Side-chain changes in a nanobody designed against FliW

The target is the flagellar assembly protein FliW from Ignavibacteriota.

Target sequence: MKIQNKQFGEIEFEQNSVIKFDEGLLGFEELKQFLLITEKDGFFFWLTSIDQPEIIFPLFSIKLLNEELKPLESVEPFGIVKLDKEPQNITINLKAPVFIDQDNKIGYQKIVENEEYPVDYPLFTNN

Starting nanobody, numbered sequentially along the chain: QVQLQESGGGLVQAGGSLRLSCAASGRTSSIIIMGWFRQAPGKEREFVAAIIWSRGNTNYADSVKGRFTISRDNAKNTVYLQMNSLKPEDTAVYYCAALSVTDDVRLQLYWGQGTQVTVSS

Predicted complex (target, then binder):
């Protein structure tokens, strides 16, 4: 199976690598099938829609961000990143984390009721 | 357009210490994460340590936790790797890496040329 997008070019994958989001993502509820692509650097993860491969969500692992932001879930929690050319404007959505279970190939997004986890947490503050 | 220059590699006996440095130049204001990777002969390049440039948060591979410390000097655009309690299995070429954001809002990973670390038994 293959998809193609501008960021990664051609991506060949097996059906068993597809991650199912039964309810999609907030604002993209119709997109239910994704690939999780990891660069060699291991810092960013790319949740790539199979049905609309041009739609790509930059993810950053909440575990890697800060020890004080410890997740309580057994699956890997990610925040969706809003990129910007100015590092200080880059934010991570801690309010609506994306949870991915790579072993069972399922994912979901939920809203966390904690005032310390805003929608637009500064990922990279002042340089 | 970020350039990275590693230094500090060399030969050291097991149990010893070594400090690597990596100086960044060029568009350094676009750097968001810096870190270290290593590649031993016949193995794939593996993550060692990283630091979020602006926040100072650190992350380490399990194999080096408690022995290695990554730090930064933002004024010098330099990242350091203090390697203590060195073991023969730490022998590798160590690469500095910088992740930066481009003007067209893409992530670009830059690599140094590497510095050899050899730990003798």
């Amino acid at each position: 199976m293959k998809i193609q997008n501008k960021q990664f070019g051609e991506i060949e994958f097996e059906q068993n690598s597809v991650i199912k989001f039964d309810e999609g993502l907030l604002g993209f509820e119709e997109l239910k099938q994704f690939l999780l692509i990891t660069e060699k650097d291991g810092f960013f993860f790319w949740l790539t829609s199979i049905d609309q491969p041009e739609i790509i969500f930059p993810l950053f692992s909440i575990k890697l961000l800060n020890e004080e932001l410890k997740p309580l879930e057994s699956v890997e929690p990610f925040g969706i990143v809003k990129l910007d050319k100015e590092p200080q404007n880059i934010t991570i959505n801690l309010k609506a984390p994306v949870f991915i279970d790579q072993d069972n190939k399922i994912g979901y997004q939920k809203i966390v009721e904690n005032e310390e986890y805003p929608v637009d947490y500064p990922l990279f503050t002042n340089n | 357009q970020v350039q990275l220059q590693e230094s500090g590699g060399g030969l050291v006996q097991a149990g010893g210490s070594l400090r690597l440095s990596c100086a960044a130049s060029g568009r350094t204001s676009s750097i968001i994460i810096m870190g270290w990777f290593r590649q031993a002969p016949g193995k794939e390049r593996e993550f060692v340590a990283a630091i979020i440039w602006s926040r100072g948060n650190t992350n380490y591979a399990d194999s080096v936790k408690g022995r290695f410390t990554i730090s930064r000097d933002n004024a010098k655009n330099t990242v350091y790797l203090q390697m203590n309690s060195l073991k023969p299995e730490d022998t590798a070429v160590y690469y500095c890496a910088a992740l930066s954001v481009t003007d067209d809002v893409r992530l670009q990973l830059y690599w140094g040329q590497g510095t050899q670390v050899t730990v003798s038994s």

All structures and binding outcomes described here come from computation, and none has been measured.

Step 1. I33V shortens a binder CDR1 residue that rests against target F43, F60 and F124. The change is predicted to be severely deleterious, and the starting design remains the incumbent. The variant cannot be placed reliably on the target, so the cause is uncertain, but isoleucine's extra carbon may be needed to fill the space among these rings.

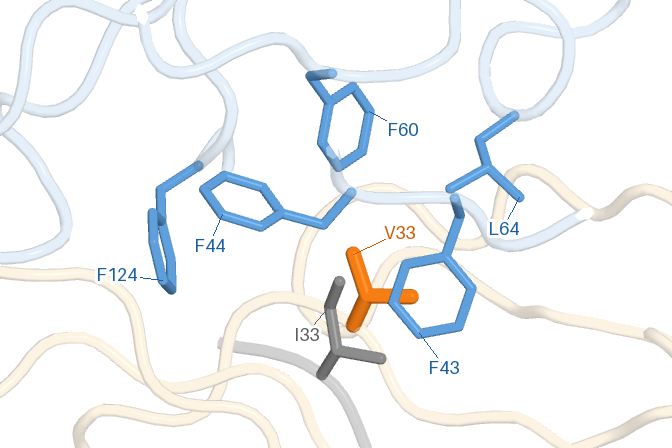
I33V beside target F43, F60 and F124, with the old side chain gray, the new one orange and target residues blue. These views use one predicted model apiece and draw its polar contacts as dashes; the text follows the consensus of the predictions, so the two can differ.

Step 2. L99G removes a CDR3 side chain that contacts target F43 and F44. The variant outperforms in silico and becomes the incumbent. Glycine only grazes those rings, and the binder shifts: its I32 trades target P87 for F60, and its I52 trades target F124 for L64. The leucine may have been propping the binder away from a better seat.

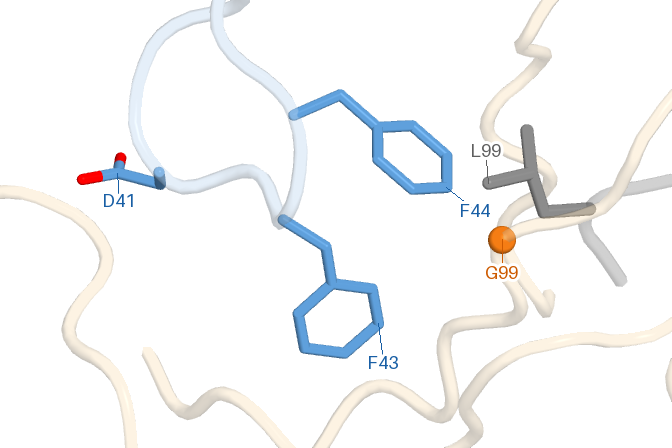
L99G with target D41, F43 and F44.

Step 3. L107V alters a CDR3 leucine lying against target F44, W46 and L83. It is predicted to be highly damaging and is dropped. Valine keeps F44 and L83 but loses W46, and binder I32 slips off target F60. A short side chain that branches near the backbone probably reaches too little of this hydrophobic patch.

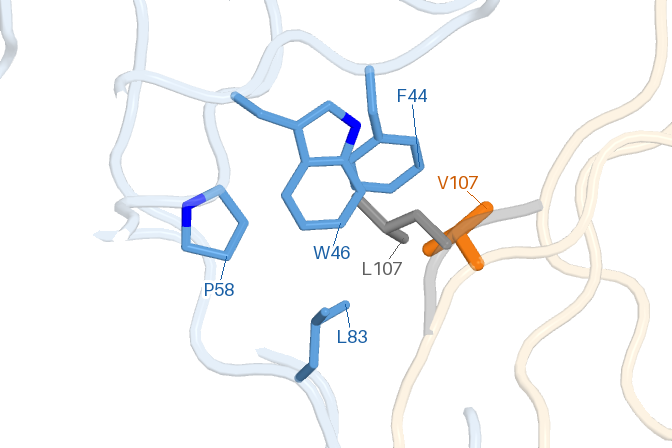
L107V with target F44, W46, P58 and L83.

Step 4. I32P replaces a CDR1 residue that touches target F44, F60, L123 and F124. The variant underperforms badly in silico and is set aside. Proline retains only F124, and binder I52 loses target F60 and L64. New hydrogen bonds from binder R55 to the target backbone apparently cannot repay the lost nonpolar packing, and proline may also distort the loop.

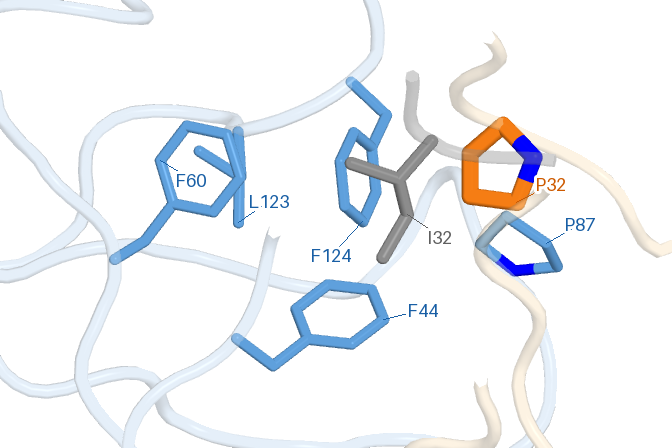
I32P with target F44, F60, L123 and F124.

Step 5. R27I+S30L changes CDR1 at an arginine that brushes target K85 and a serine that brushes target P87 and F124. The pair is predicted to be beneficial and is carried forward. I27 makes no lasting contact, L30 settles against P87, and binder N59 gains a hydrogen bond to the backbone of target L64. Covering the proline ring may help, as may removing a positive charge near K85, but the effects cannot be separated.

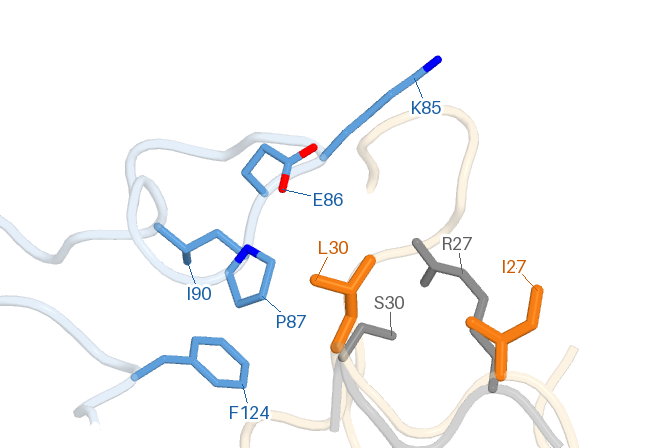
R27I+S30L with target K85, P87 and F124.

Step 6. I33N puts an amide in place of the isoleucine, which now meets target F43, F60 and L64. This is predicted to be deleterious, and the incumbent stands. Asparagine keeps only F43, and the hydrogen bond from binder N59 disappears. Like valine, it probably fills the site poorly, though the contacts do not explain why valine fares worse in its earlier background.

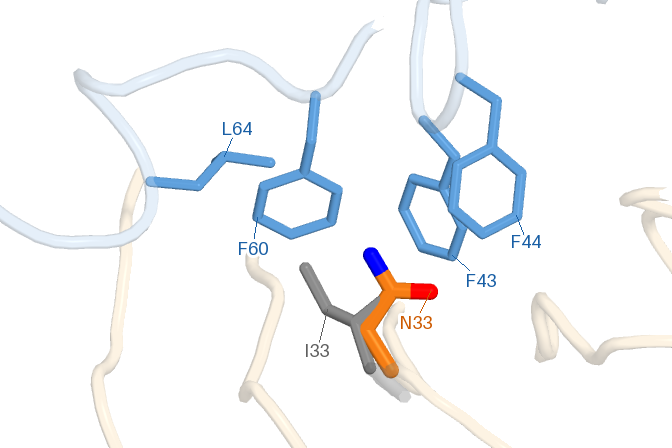
I33N with target F43, F60 and L64.

Step 7. M34L+D103M alters a CDR1 methionine marginally in contact with target F43 and a CDR3 aspartate marginally in contact with target K85. The predicted effect is neutral, and neither change is kept. L34 still only skims F43, while M103 finds no stable partner. Both positions seem to contribute little directly.

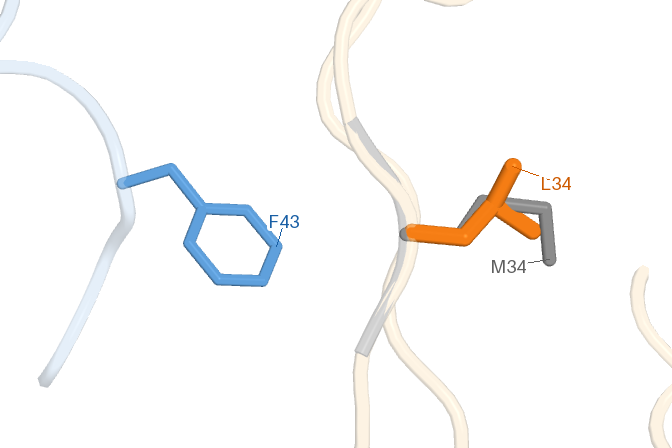
M34L with target F43.

Step 8. L30A+L109W trims the CDR1 leucine on target P87 and enlarges a CDR3 leucine that meets target E39 and F43. The variant falls far behind the incumbent in silico. A30 just brushes P87 and F124, W109 lies on target G42 and F43, and binder A97 loses F43. Uncovering the proline or crowding the F43 loop could each be responsible.

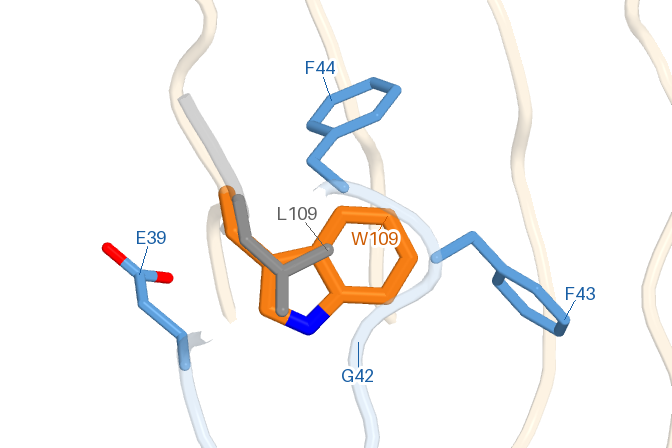
L109W with target E39, G42, F43 and F44.

Step 9. L107Q introduces a polar residue where the binder's leucine touches target F44, W46, P58 and L83. It is predicted to be tolerated but brings no gain, so leucine stays. Glutamine preserves all of these contacts. Set beside valine, this suggests that reach matters more here than a wholly nonpolar side chain.

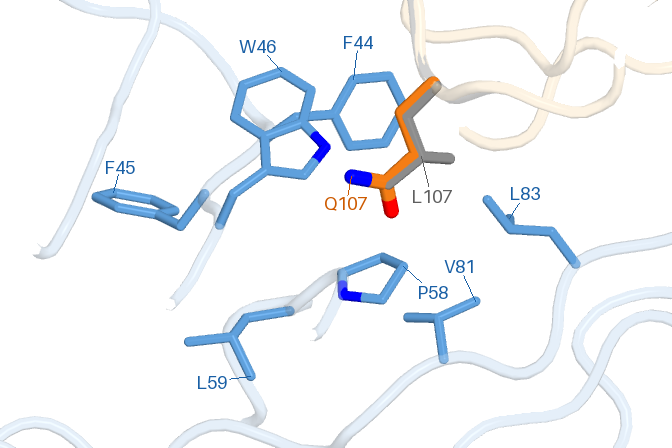
L107Q with target F44, W46, P58 and L83.

Step 10. G99L+L109V restores leucine at the CDR3 glycine that grazes target F43 and F44, and shortens the leucine on target E39 and F43. The combination is predicted to be strongly deleterious and is discarded. L99 regains F44, V109 keeps only a faint contact with E39, and binder I32 loses target F60. This fits the idea that bulk at 99 spoils the seating, although the smaller residue at 109 may share the blame.

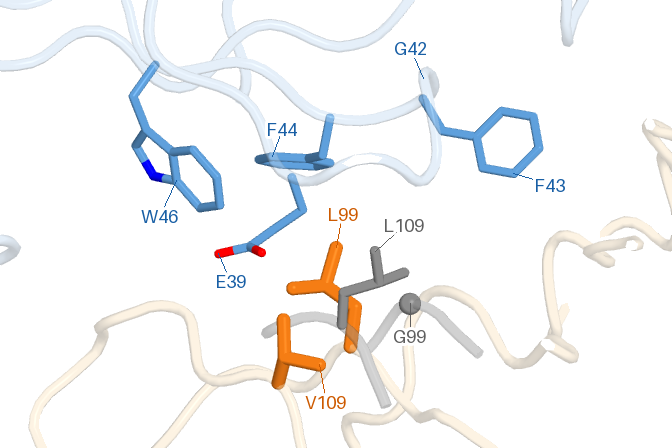
G99L+L109V with target E39, F43 and F44.

Step 11. I32N places an amide at the CDR1 position touching target F44, F60, L123 and F124. The variant underperforms by a wide margin in silico, and isoleucine is retained. Asparagine holds only F124, binder L30 leaves target P87, and binder R45 comes close to the like-charged target K40. As with proline, the likely cost is lost packing against the phenylalanines.

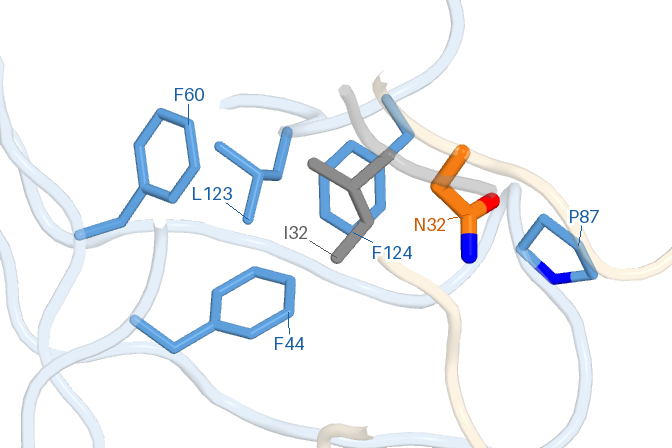
I32N with target F44, F60, L123 and F124.

Step 12. G35L+N57E changes a CDR1 glycine at the edge of target F43 and a CDR2 asparagine hydrogen-bonded to the backbone of target L65. The pair is predicted to be very damaging and is not adopted. L35 presses on F43 and E57 bonds to target Y121 instead, while binder A50 loses F43 and binder F37 loses target G42. The leucine may displace its neighbors, but the glutamate could also contribute.

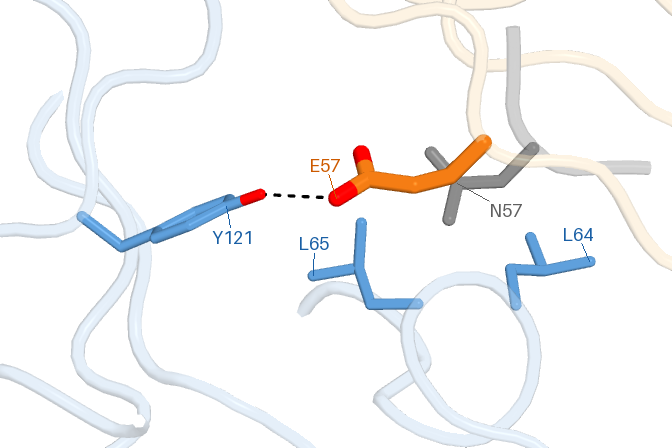
N57E with target L64, L65 and Y121.

Step 13. I32N+I33E replaces adjacent CDR1 isoleucines that together cover target F43, F44, F60, L64, L123 and F124. The predicted effect is severely deleterious, leaving the incumbent in place. No dependable binding arrangement emerges. Burying a charge among these nonpolar residues should be costly, but I32N already does great harm alone, so the share due to I33E is unknown.

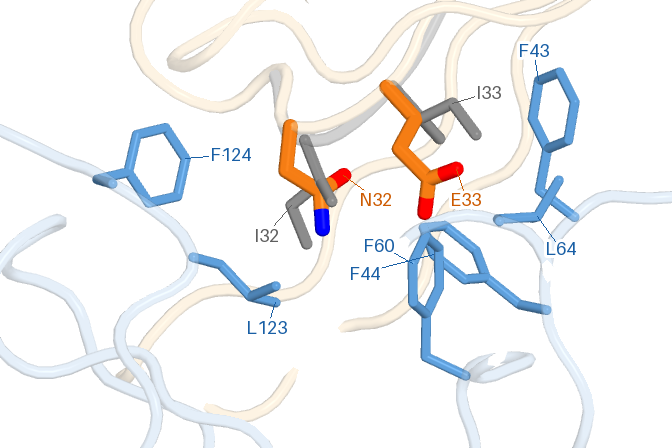
I32N+I33E laid onto the earlier design's pose, with target F43, F44, F60, L64 and F124.

Step 14. S54Q lengthens a CDR2 serine that touches target F124 and hydrogen-bonds to target T125. The change is predicted to be advantageous and enters the incumbent. Glutamine keeps F124 and bonds to target N126 instead, while binder L30 gains F124 and binder F47 gains target L64. The longer amide probably suits the target's polar tail. Binder L107 loses target W46, so that contact alone is unlikely to explain step 3.

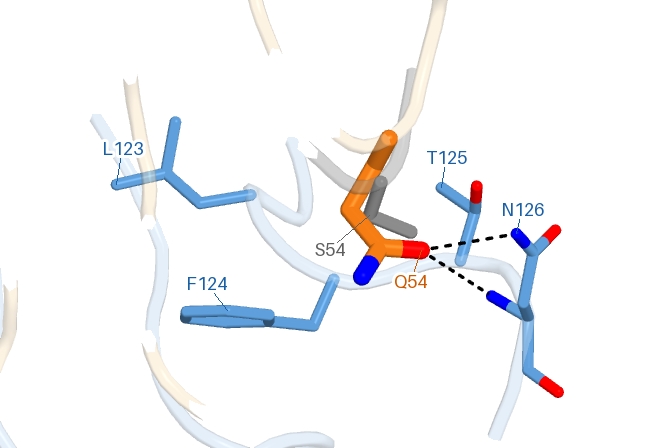
S54Q with target F124, T125 and N126.

Step 15. I32Y+L109Y puts tyrosines in place of the isoleucine on target F44, F60 and F124 and the leucine on target E39, G42 and F43. The variant underperforms heavily in silico and goes no further. Y32 misses F60, Y109 trades E39 for target D41, and binder L30 loses target P87 and F124. Either ring may be too bulky for the close fit of the aliphatic residues.

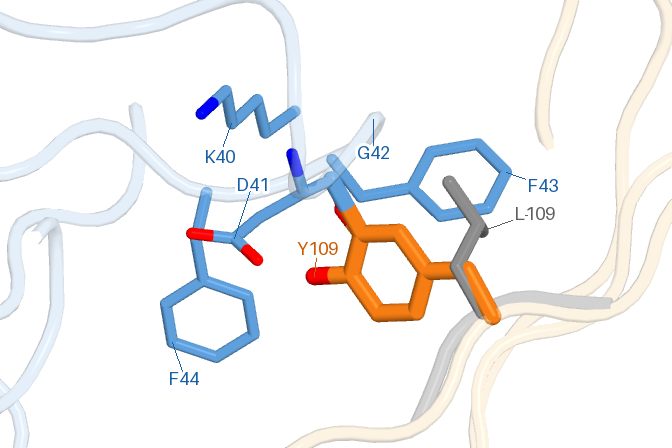
L109Y with target D41, G42 and F43, the old binder laid onto the new pose.

Step 16. R106Y+L109M alters a CDR3 arginine resting on target Q7 and the leucine on target E39, G42 and F43. The pair is predicted to be neutral, so the incumbent is unchanged. Y106 gives up Q7 and only brushes target L83, whereas M109 keeps the leucine's partners and adds target F44. Flexible methionine seems a fair substitute, although a gain and a loss could be cancelling.

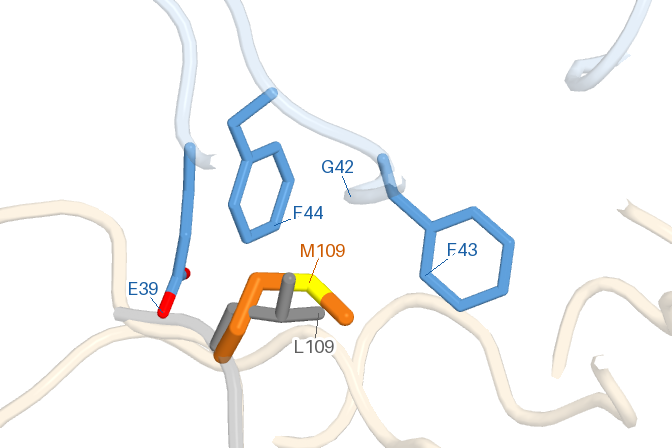
L109M with target E39, G42, F43 and F44.

Step 17. G35Y+R106Q changes the glycine bordering target F43 and the arginine on target Q7. The combination is predicted to be highly deleterious and is rejected. Y35 has no persistent contact, Q106 scarcely reaches Q7, and the binder moves, pulling its I32 off target F44 and its L30 off target P87 and F124. Since step 16 tolerates losing the arginine, bulk at 35 is the likelier cause, though it is never tested alone.

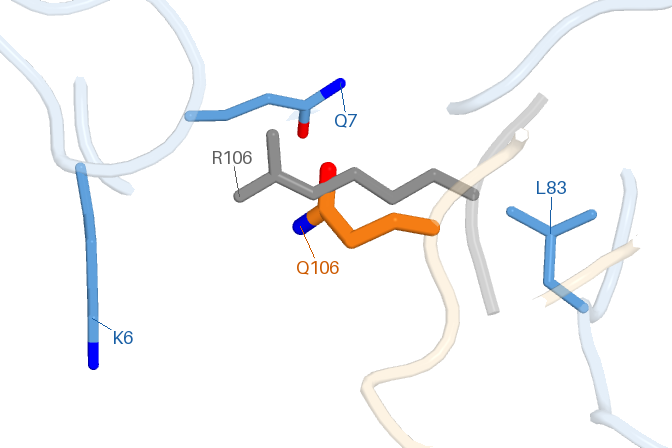
R106Q with target K6, Q7 and L83.

The best design is the incumbent from step 14, which carries R27I+S30L+S54Q+L99G. It far outperforms the starting nanobody in silico, and its interface is modelled with confidence.

Final sequence: QVQLQESGGGLVQAGGSLRLSCAASGITSLIIIMGWFRQAPGKEREFVAAIIWQRGNTNYADSVKGRFTISRDNAKNTVYLQMNSLKPEDTAVYYCAAGSVTDDVRLQLYWGQGTQVTVSS

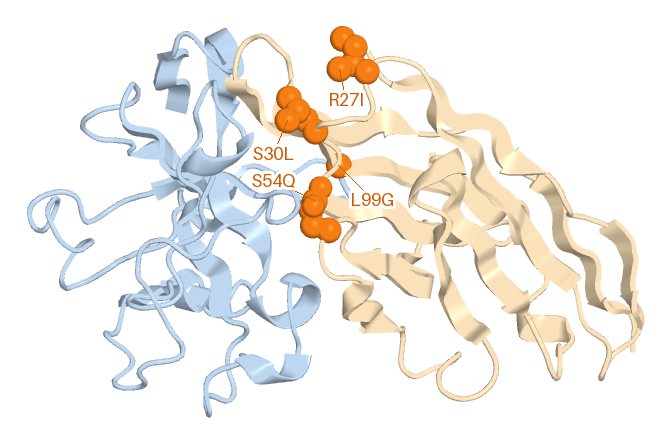
The whole final complex, with the target pale blue, the binder pale orange and side chains that differ from the start as orange spheres.

The predictions favor a binder that closely covers the hydrophobic surface formed by target F43, F44, F60, L64 and F124. Binder I32 and I33 are central, and every variant replacing either fares worse. Binder F37, F47, A50 and A97 surround target F43, while binder I52 covers target F60 and L64. Nearby, glycine is favored over leucine at binder position 99, and probably over large residues at 35.

Around this core, the predictions favor a side chain with the reach of leucine or glutamine at binder position 107, facing target F44 and L83. Leucine or methionine appears to suit 109, and leucine appears to suit 30, over target P87, although the evidence for both comes from paired changes. At the polar rim, glutamine is favored at binder position 54, where it reaches target N126, and the final model keeps hydrogen bonds from binder R55 to target Y121 and from binder N59 to the backbone of target K63 and L64.

The predictions argue against proline or asparagine at binder position 32, valine or asparagine at 33, and valine at 107. Less certainly, they disfavor aromatic rings at 32, 35 and 109, and valine at 109. Added bulk near target F43 calls for particular care, since a new local contact can come at the expense of the fit elsewhere.